# Fitting a minibinder to a RiboL-PSP-HEPN domain

How does a binder cover a surface where leucines and isoleucines sit among arginines and loop backbone? Burying greasy side chains is generally favorable, but polar groups need new partners when they lose their water. That is the problem at this site on a RiboL-PSP-HEPN domain-containing protein from Actinomycetes.

Target sequence: MKSQALQTWRVARSARLDNLLAAHAQVSGATPGRKWDTDELNHAILLRLAAEFQGFARDLHDECVDAVVDALGLSNSRLEDIIGIVNLRANRKLDSGNASPGGLGTDYARLGLALWADLRTRYPTRAVKWNQKLELLNTARNGIAHDDETKLQKVRSAGWPMTLPTARSWRSALDGLAGGMDTVCRTHLDTLLGRAPW

Starting minibinder, 79 residues: MSEEEKEEEREELEELLESAQILYERLKIFIKRFRKFADKIKDEEHEDLEEDLEWWEDVKEIVKQVIKDTKEELEELDS

The predicted pose of the binder on its target:
Amino acid sequence: MKSQALQTWRVARSARLDNLLAAHAQVSGATPGRKWDTDELNHAILLRLAAEFQGFARDLHDECVDAVVDALGLSNSRLEDIIGIVNLRANRKLDSGNASPGGLGTDYARLGLALWADLRTRYPTRAVKWNQKLELLNTARNGIAHDDETKLQKVRSAGWPMTLPTARSWRSALDGLAGGMDTVCRTHLDTLLGRAPW
Amino acid sequence: MSEEEKEEEREELEELLESAQILYERLKIFIKRFRKFADKIKDEEHEDLEEDLEWWEDVKEIVKQVIKDTKEELEELDS
């Protein structure tokens, strides 16, 4: 079983990314022997990739919180008001910042989940690469959004120019990471709540 | 307060009491499991985990107080 967040990532969010990549292919292949300046299109693709993954991470976290609320029986409106259950979603890093590895770790720890530790246990080689690429994507996103050449140079110096191959590689890593996050969240909540959340 | 209003208030209080008692028992189990996870991840840099655990303990104490207050209110309606 998979979360609604993961299904949305693989279908709707993936389709939007595919459309953007197809538009890039049309522009970059339009004039044989001469290429249009694709820097802005490459930047747009990277920004969209970061935004789509941040949406996934928020969706998944929301689903996890909803599972906790449901398992505890906090659907009585008078009790919800008294307790102020909204604190589970309050002041999330995902609400005000990027879906960085640190921000994800902080937000998901609120569920009792050591996100990156569990990912490393289940995917010992891939989790390290997923973490690194997500960090680089968020650095690039910040560099593009704030016109910060220092951040862009940091990403390039790490071996990742702002190119279509970079975007494809980082998207592939995020596809794996999204699946991994779904799995470790499901496993964790099944143990924590005594029943699978999805 | 009319007898009709008294009966409505009693029904609302009894529903609240039942819900709070169920929640309290579930919170005891949840917090025990949550603490077990927190102990296992002590080597990870999760800065606010102890604050989150304290928050869940606070929620449990609030529910306990709701149970106490609701029982007292029901007794007052019966007198």

Every structure and outcome here is a computational prediction, not a measurement. At each step, a script makes substitutions in the best design so far, called the parent.

## Step 1: E15N, H46L, V59F

In binder helix 1, E15 grazes target N76. In helix 2, H46 and V59 rest on target A109 and I83. True or false: this variant would outperform the parent?

Result: False, it is predicted to underperform.

N15 and L46 make no steady contact, F59 moves to target L74, and binder W56 loses target V68. Lost packing may be the cost. The parent stays.

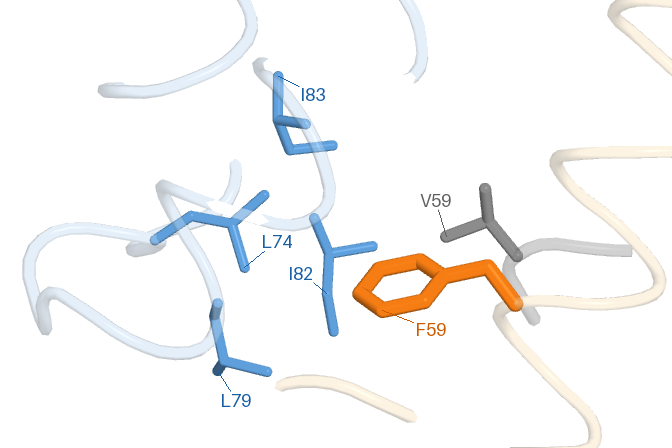
V59F, old side chain in gray and new in orange, with target L74, I82 and I83 in blue. These views use one predicted model apiece and draw its polar contacts as dashes; only those that persist from model to model count as bonds in the text.

## Step 2: E15D

Binder E15 only brushes target N76. How does shortening it affect binding?

Result: The variant is predicted to roughly match the parent, which stays.

D15 keeps the charge and finds no steady partner, so little seems to change.

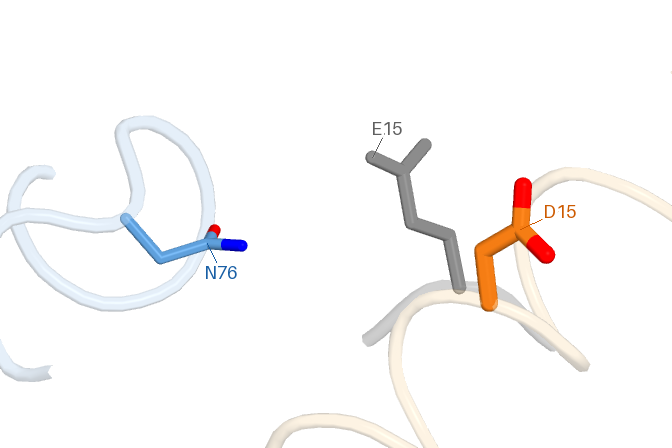
E15D beside target N76.

## Step 3: R33Y, F34L, E44Q

In helix 1, R33 hydrogen-bonds to target L192's backbone, and F34 covers target R110, L111, G112 and L192. Binder E44 has no steady contact. Can we make these substitutions without losing binding?

Result: Yes, predicted binding holds about steady.

The pose shifts. L34 makes only light contact, but Y33 hydrogen-bonds to target G112's backbone and binder F37 reaches target A109, L113 and A114, perhaps compensating. The parent stays.

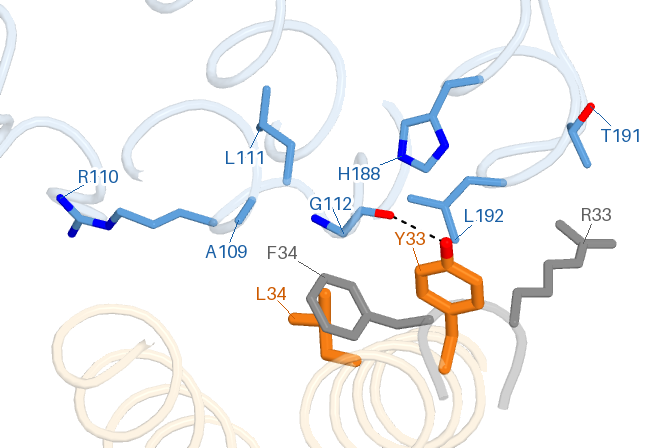
R33Y and F34L near target R110, G112, H188 and L192.

## Step 4: R33V, F34E, V66K

Binder R33 and F34 share target L192, while V66 in helix 2 meets target I82. Does this variant show enhanced affinity?

Result: No, predicted affinity is greatly diminished.

No reliable pose emerges, so contacts cannot explain the drop. Putting charges at two hydrophobic contacts is a plausible cause. Nothing carries forward.

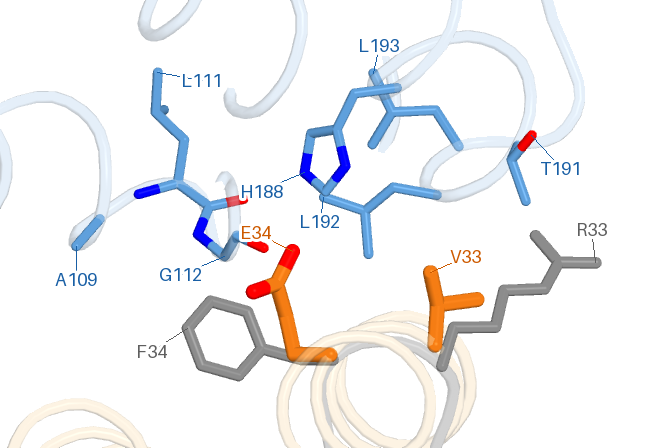
F34E and R33V laid onto the parent's pose, near target L111, G112 and L192.

## Step 5: A20M, R33W, V59I

A20 in helix 1 skims target L79, while R33 and V59 touch target L192 and I83. What do larger side chains do to the complex?

Result: They weaken it greatly in the prediction.

The binder cannot be placed with confidence, so crowding is only a guess. The parent stays.

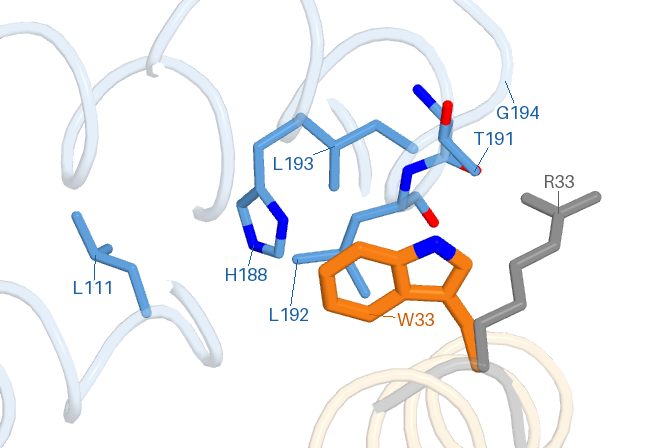
R33W laid onto the parent's pose, near target H188, T191 and L192.

## Step 6: E15D, R26N, D48L

Binder E15 grazes target N76, R26 in helix 1 leans on target L72, and D48 in helix 2 has no steady partner. True or false: this variant would beat the parent?

Result: True, it is predicted to bind better.

N26 keeps the packing and adds a hydrogen bond to target L72's backbone. D15 hydrogen-bonds to target N76, and L48 brushes target T106. Short polar groups may suit this edge of the site, though E15D alone is neutral. All three carry forward.

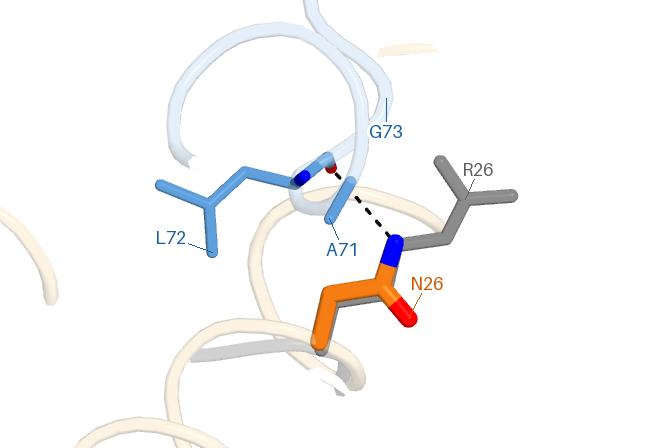
R26N beside target A71, L72 and G73.

## Step 7: V59Q

Binder V59 sits against target I83. How does a polar glutamine compare?

Result: It is predicted to outperform the parent, and is kept.

Q59 hydrogen-bonds to target G84's backbone, something valine's side chain cannot do, which likely helps. Elsewhere some packing is lost, but binder D43 forms a salt bridge with target R120, and binder E45 engages target A114 and W116.

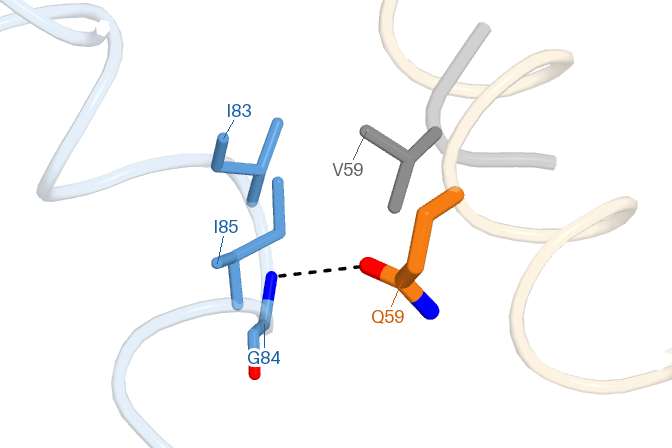
V59Q beside target I83, G84 and I85.

## Step 8: D52A

D52 in helix 2 touches target A109 and R110, hydrogen-bonding to the latter's backbone. Can we trim it without losing binding?

Result: Yes, binding is expected to hold steady.

A52 still rests on target R110, and binder L48 gains target G105 and T106, suggesting that the bond is dispensable. The parent stays.

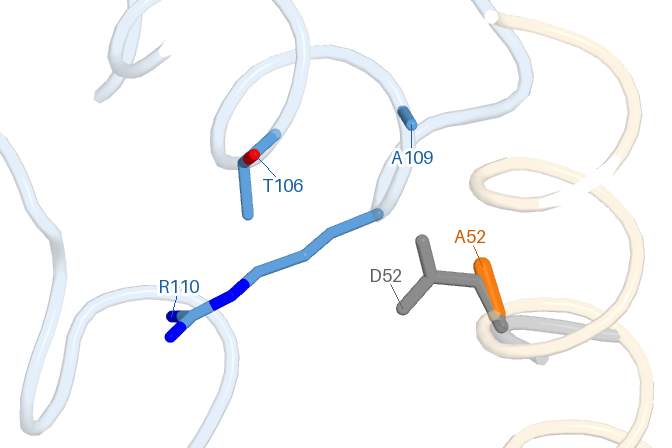
D52A beside target T106, A109 and R110.

## Step 9: D15E, K32R, F37V

In helix 1, D15 hydrogen-bonds to target N76, K32 has no steady contact, and F37 covers target H188, T191 and L192. Is affinity enhanced?

Result: No, predicted affinity is comparable.

E15 loses the bond, R32 remains unengaged, and V37 keeps only target H188. The contacts do not explain why this costs so little. Nothing carries forward.

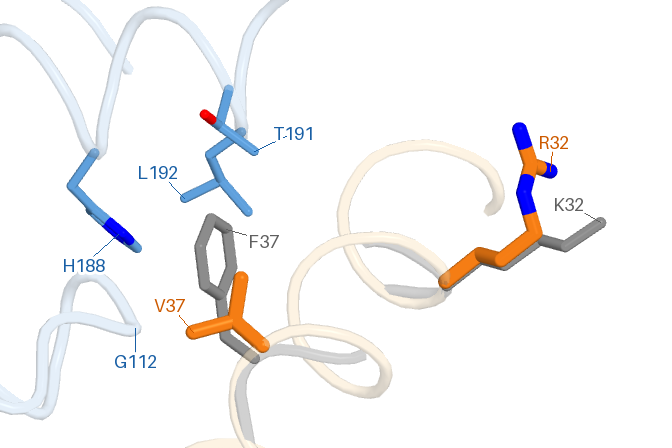
F37V and K32R, with target H188, T191 and L192.

## Step 10: E9L, I41S, D52A

E9 in helix 1 grazes target R78, I41 in the binder's loop touches target A114, and D52 bonds to target R110's backbone. What happens to the strength of the complex?

Result: It is predicted to rise, and all three carry forward.

Neither L9 nor S41 makes steady contact, while A52 stays on target R110. Binder R33 gains a hydrogen bond to target L193's backbone, and binder F34 and L48 gain target R110 and T106, although binder D43 loses its salt bridge. Since D52A alone is neutral, the combination may help the helices settle.

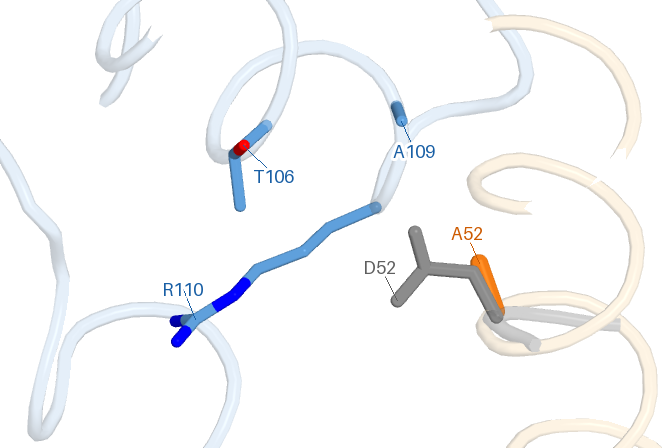
D52A with target T106, A109 and R110.

## Step 11: A20I, F37H, V63L

Binder A20 now rests on target L79, F37 covers target H188, T191 and L192, and V63 in helix 2 skims target I83. True or false: this variant would outperform the parent?

Result: False, it is predicted to fall far behind.

I20 meets target I82 instead, and binder D15 and L16 lose target N76 and L79. H37 bonds to target G112's backbone but leaves T191 and L192, while L63 rests on target I83. Bulk at position 20 may displace helix 1. The parent stays.

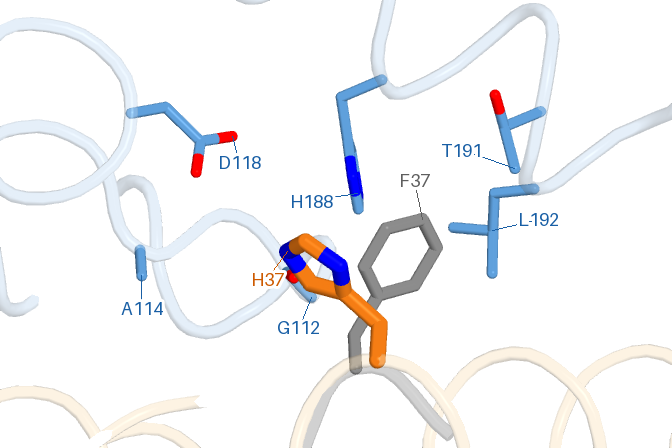
F37H near target G112, H188, T191 and L192.

## Step 12: R33F, F34V, F37Q

Binder R33 bonds to the backbone of target L192 and L193, while F34 and F37 cover the patches around target L111 and T191. How does this variant compare?

Result: It is predicted to underperform badly.

F33 packs but cannot make those bonds, V34 keeps only target G112, and Q37 makes glancing contact. Binder F30 also loses target L72 and L193. Disturbing three neighbors together probably leaves little to compensate. The parent stays.

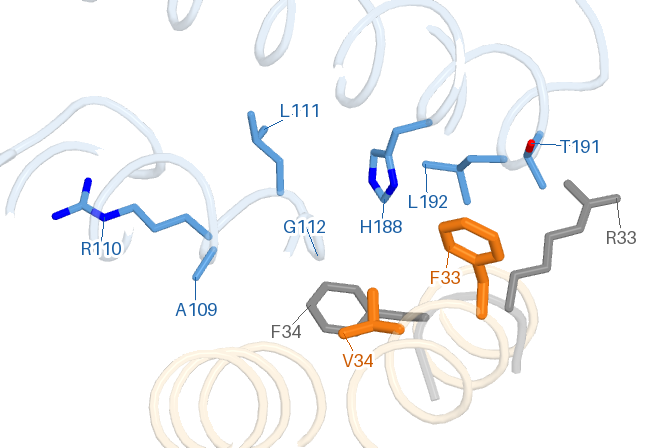
R33F and F34V near target G112, H188, T191 and L192.

## Step 13: A20L, L23F, E45Y

Binder A20 and L23 touch target L79 and L72. E45 in helix 2 contacts target A114 and A117 and forms a salt bridge with target R120. Can we swap all three safely?

Result: No, predicted binding drops.

L20 keeps target L79, F23 adds target L74 and I83, and Y45 trades the bridge for a bond to target W116's backbone. Binder D15 and S19 lose target N76, again suggesting that bulk nudges helix 1. Nothing carries forward.

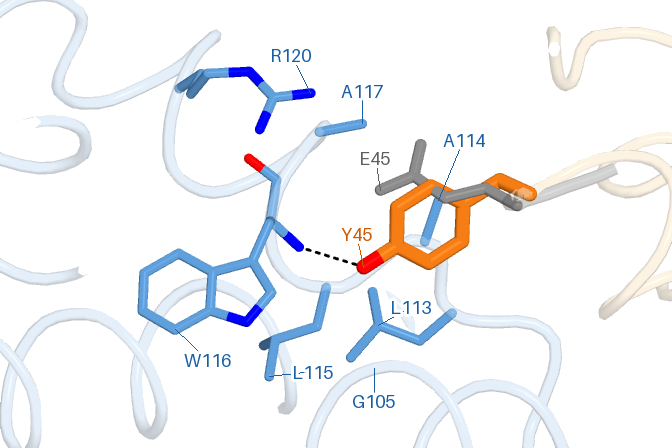
E45Y near target G105, A114, W116 and R120.

## Step 14: E45W

Binder E45 pairs with target R120 and the backbone of target A117. Does tryptophan enhance affinity?

Result: No, computed affinity is comparable.

W45 lies against target G105, A114 and W116, apparently offsetting lost polar bonds with packing. The parent stays.

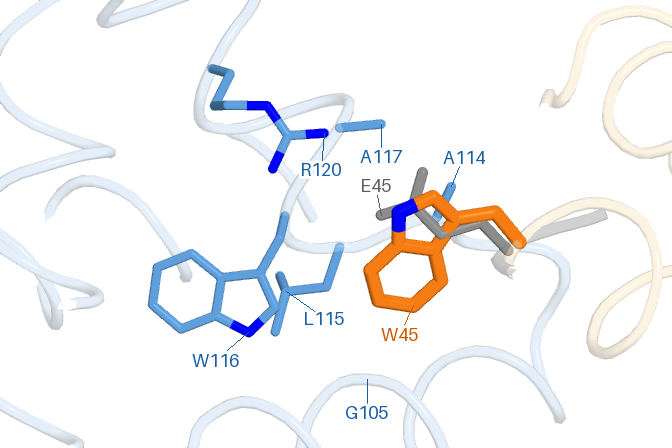
E45W near target G105, A114, W116 and R120.

## Step 15: S19Q, F34W, V66D

S19 in helix 1 touches target N76, F34 covers target R110 through G112, and V66 meets target I82. What do these substitutions do to the complex?

Result: They are predicted to weaken it greatly.

Q19 hydrogen-bonds to target N76 as binder D15 lets go, and W34 adds target L192. Binder L16 and A20 lose target L79, and D66 puts a charge against greasy target I82, both plausible costs. The parent stays.

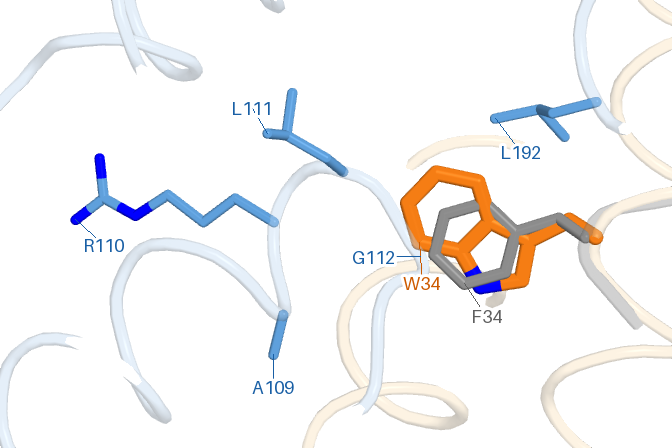
F34W near target R110, L111, G112 and L192.

## What this target wants

The best design comes from step 10 and carries E9L, E15D, R26N, I41S, D48L, D52A and V59Q. It is predicted to bind far better than the start, with a confidently modelled interface.

Final sequence: MSEEEKEELREELEDLLESAQILYENLKIFIKRFRKFADKSKDEEHELLEEALEWWEDQKEIVKQVIKDTKEELEELDS

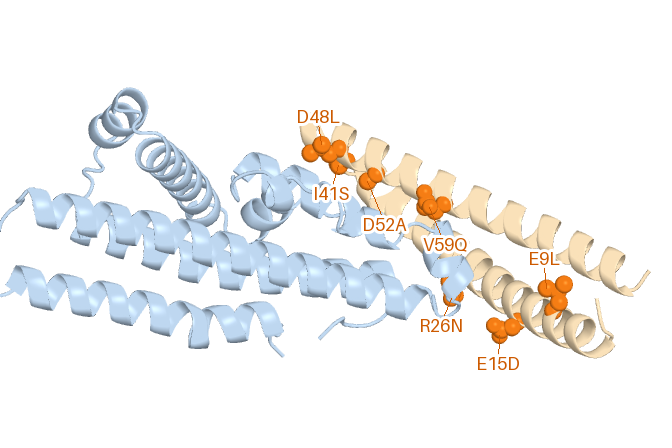
The final complex, with the target pale blue, the binder pale orange and substituted side chains as orange spheres.

The predictions favor a hydrophobic core, with binder L23, L27, F30 and W56 gathered around target L72. Binder L16 and A20 cover target L79, while binder F34 and F37 cover the patches around target L111 and T191.

Around that core, they favor polar side chains that reach target backbone: binder N26 to L72, binder R33 to L192 and L193. Glutamine at binder position 59 is the only improvement isolated by a single substitution, although its bond to target G84 is not among the final contacts. Binder position 45 accepts glutamate or tryptophan, and alanine suffices at 52.

The predictions argue against enlarging binder A20, putting a charge at V66, or replacing R33, F34 and F37 together. Each warning comes from combined substitutions, so the blame on any one residue remains an inference.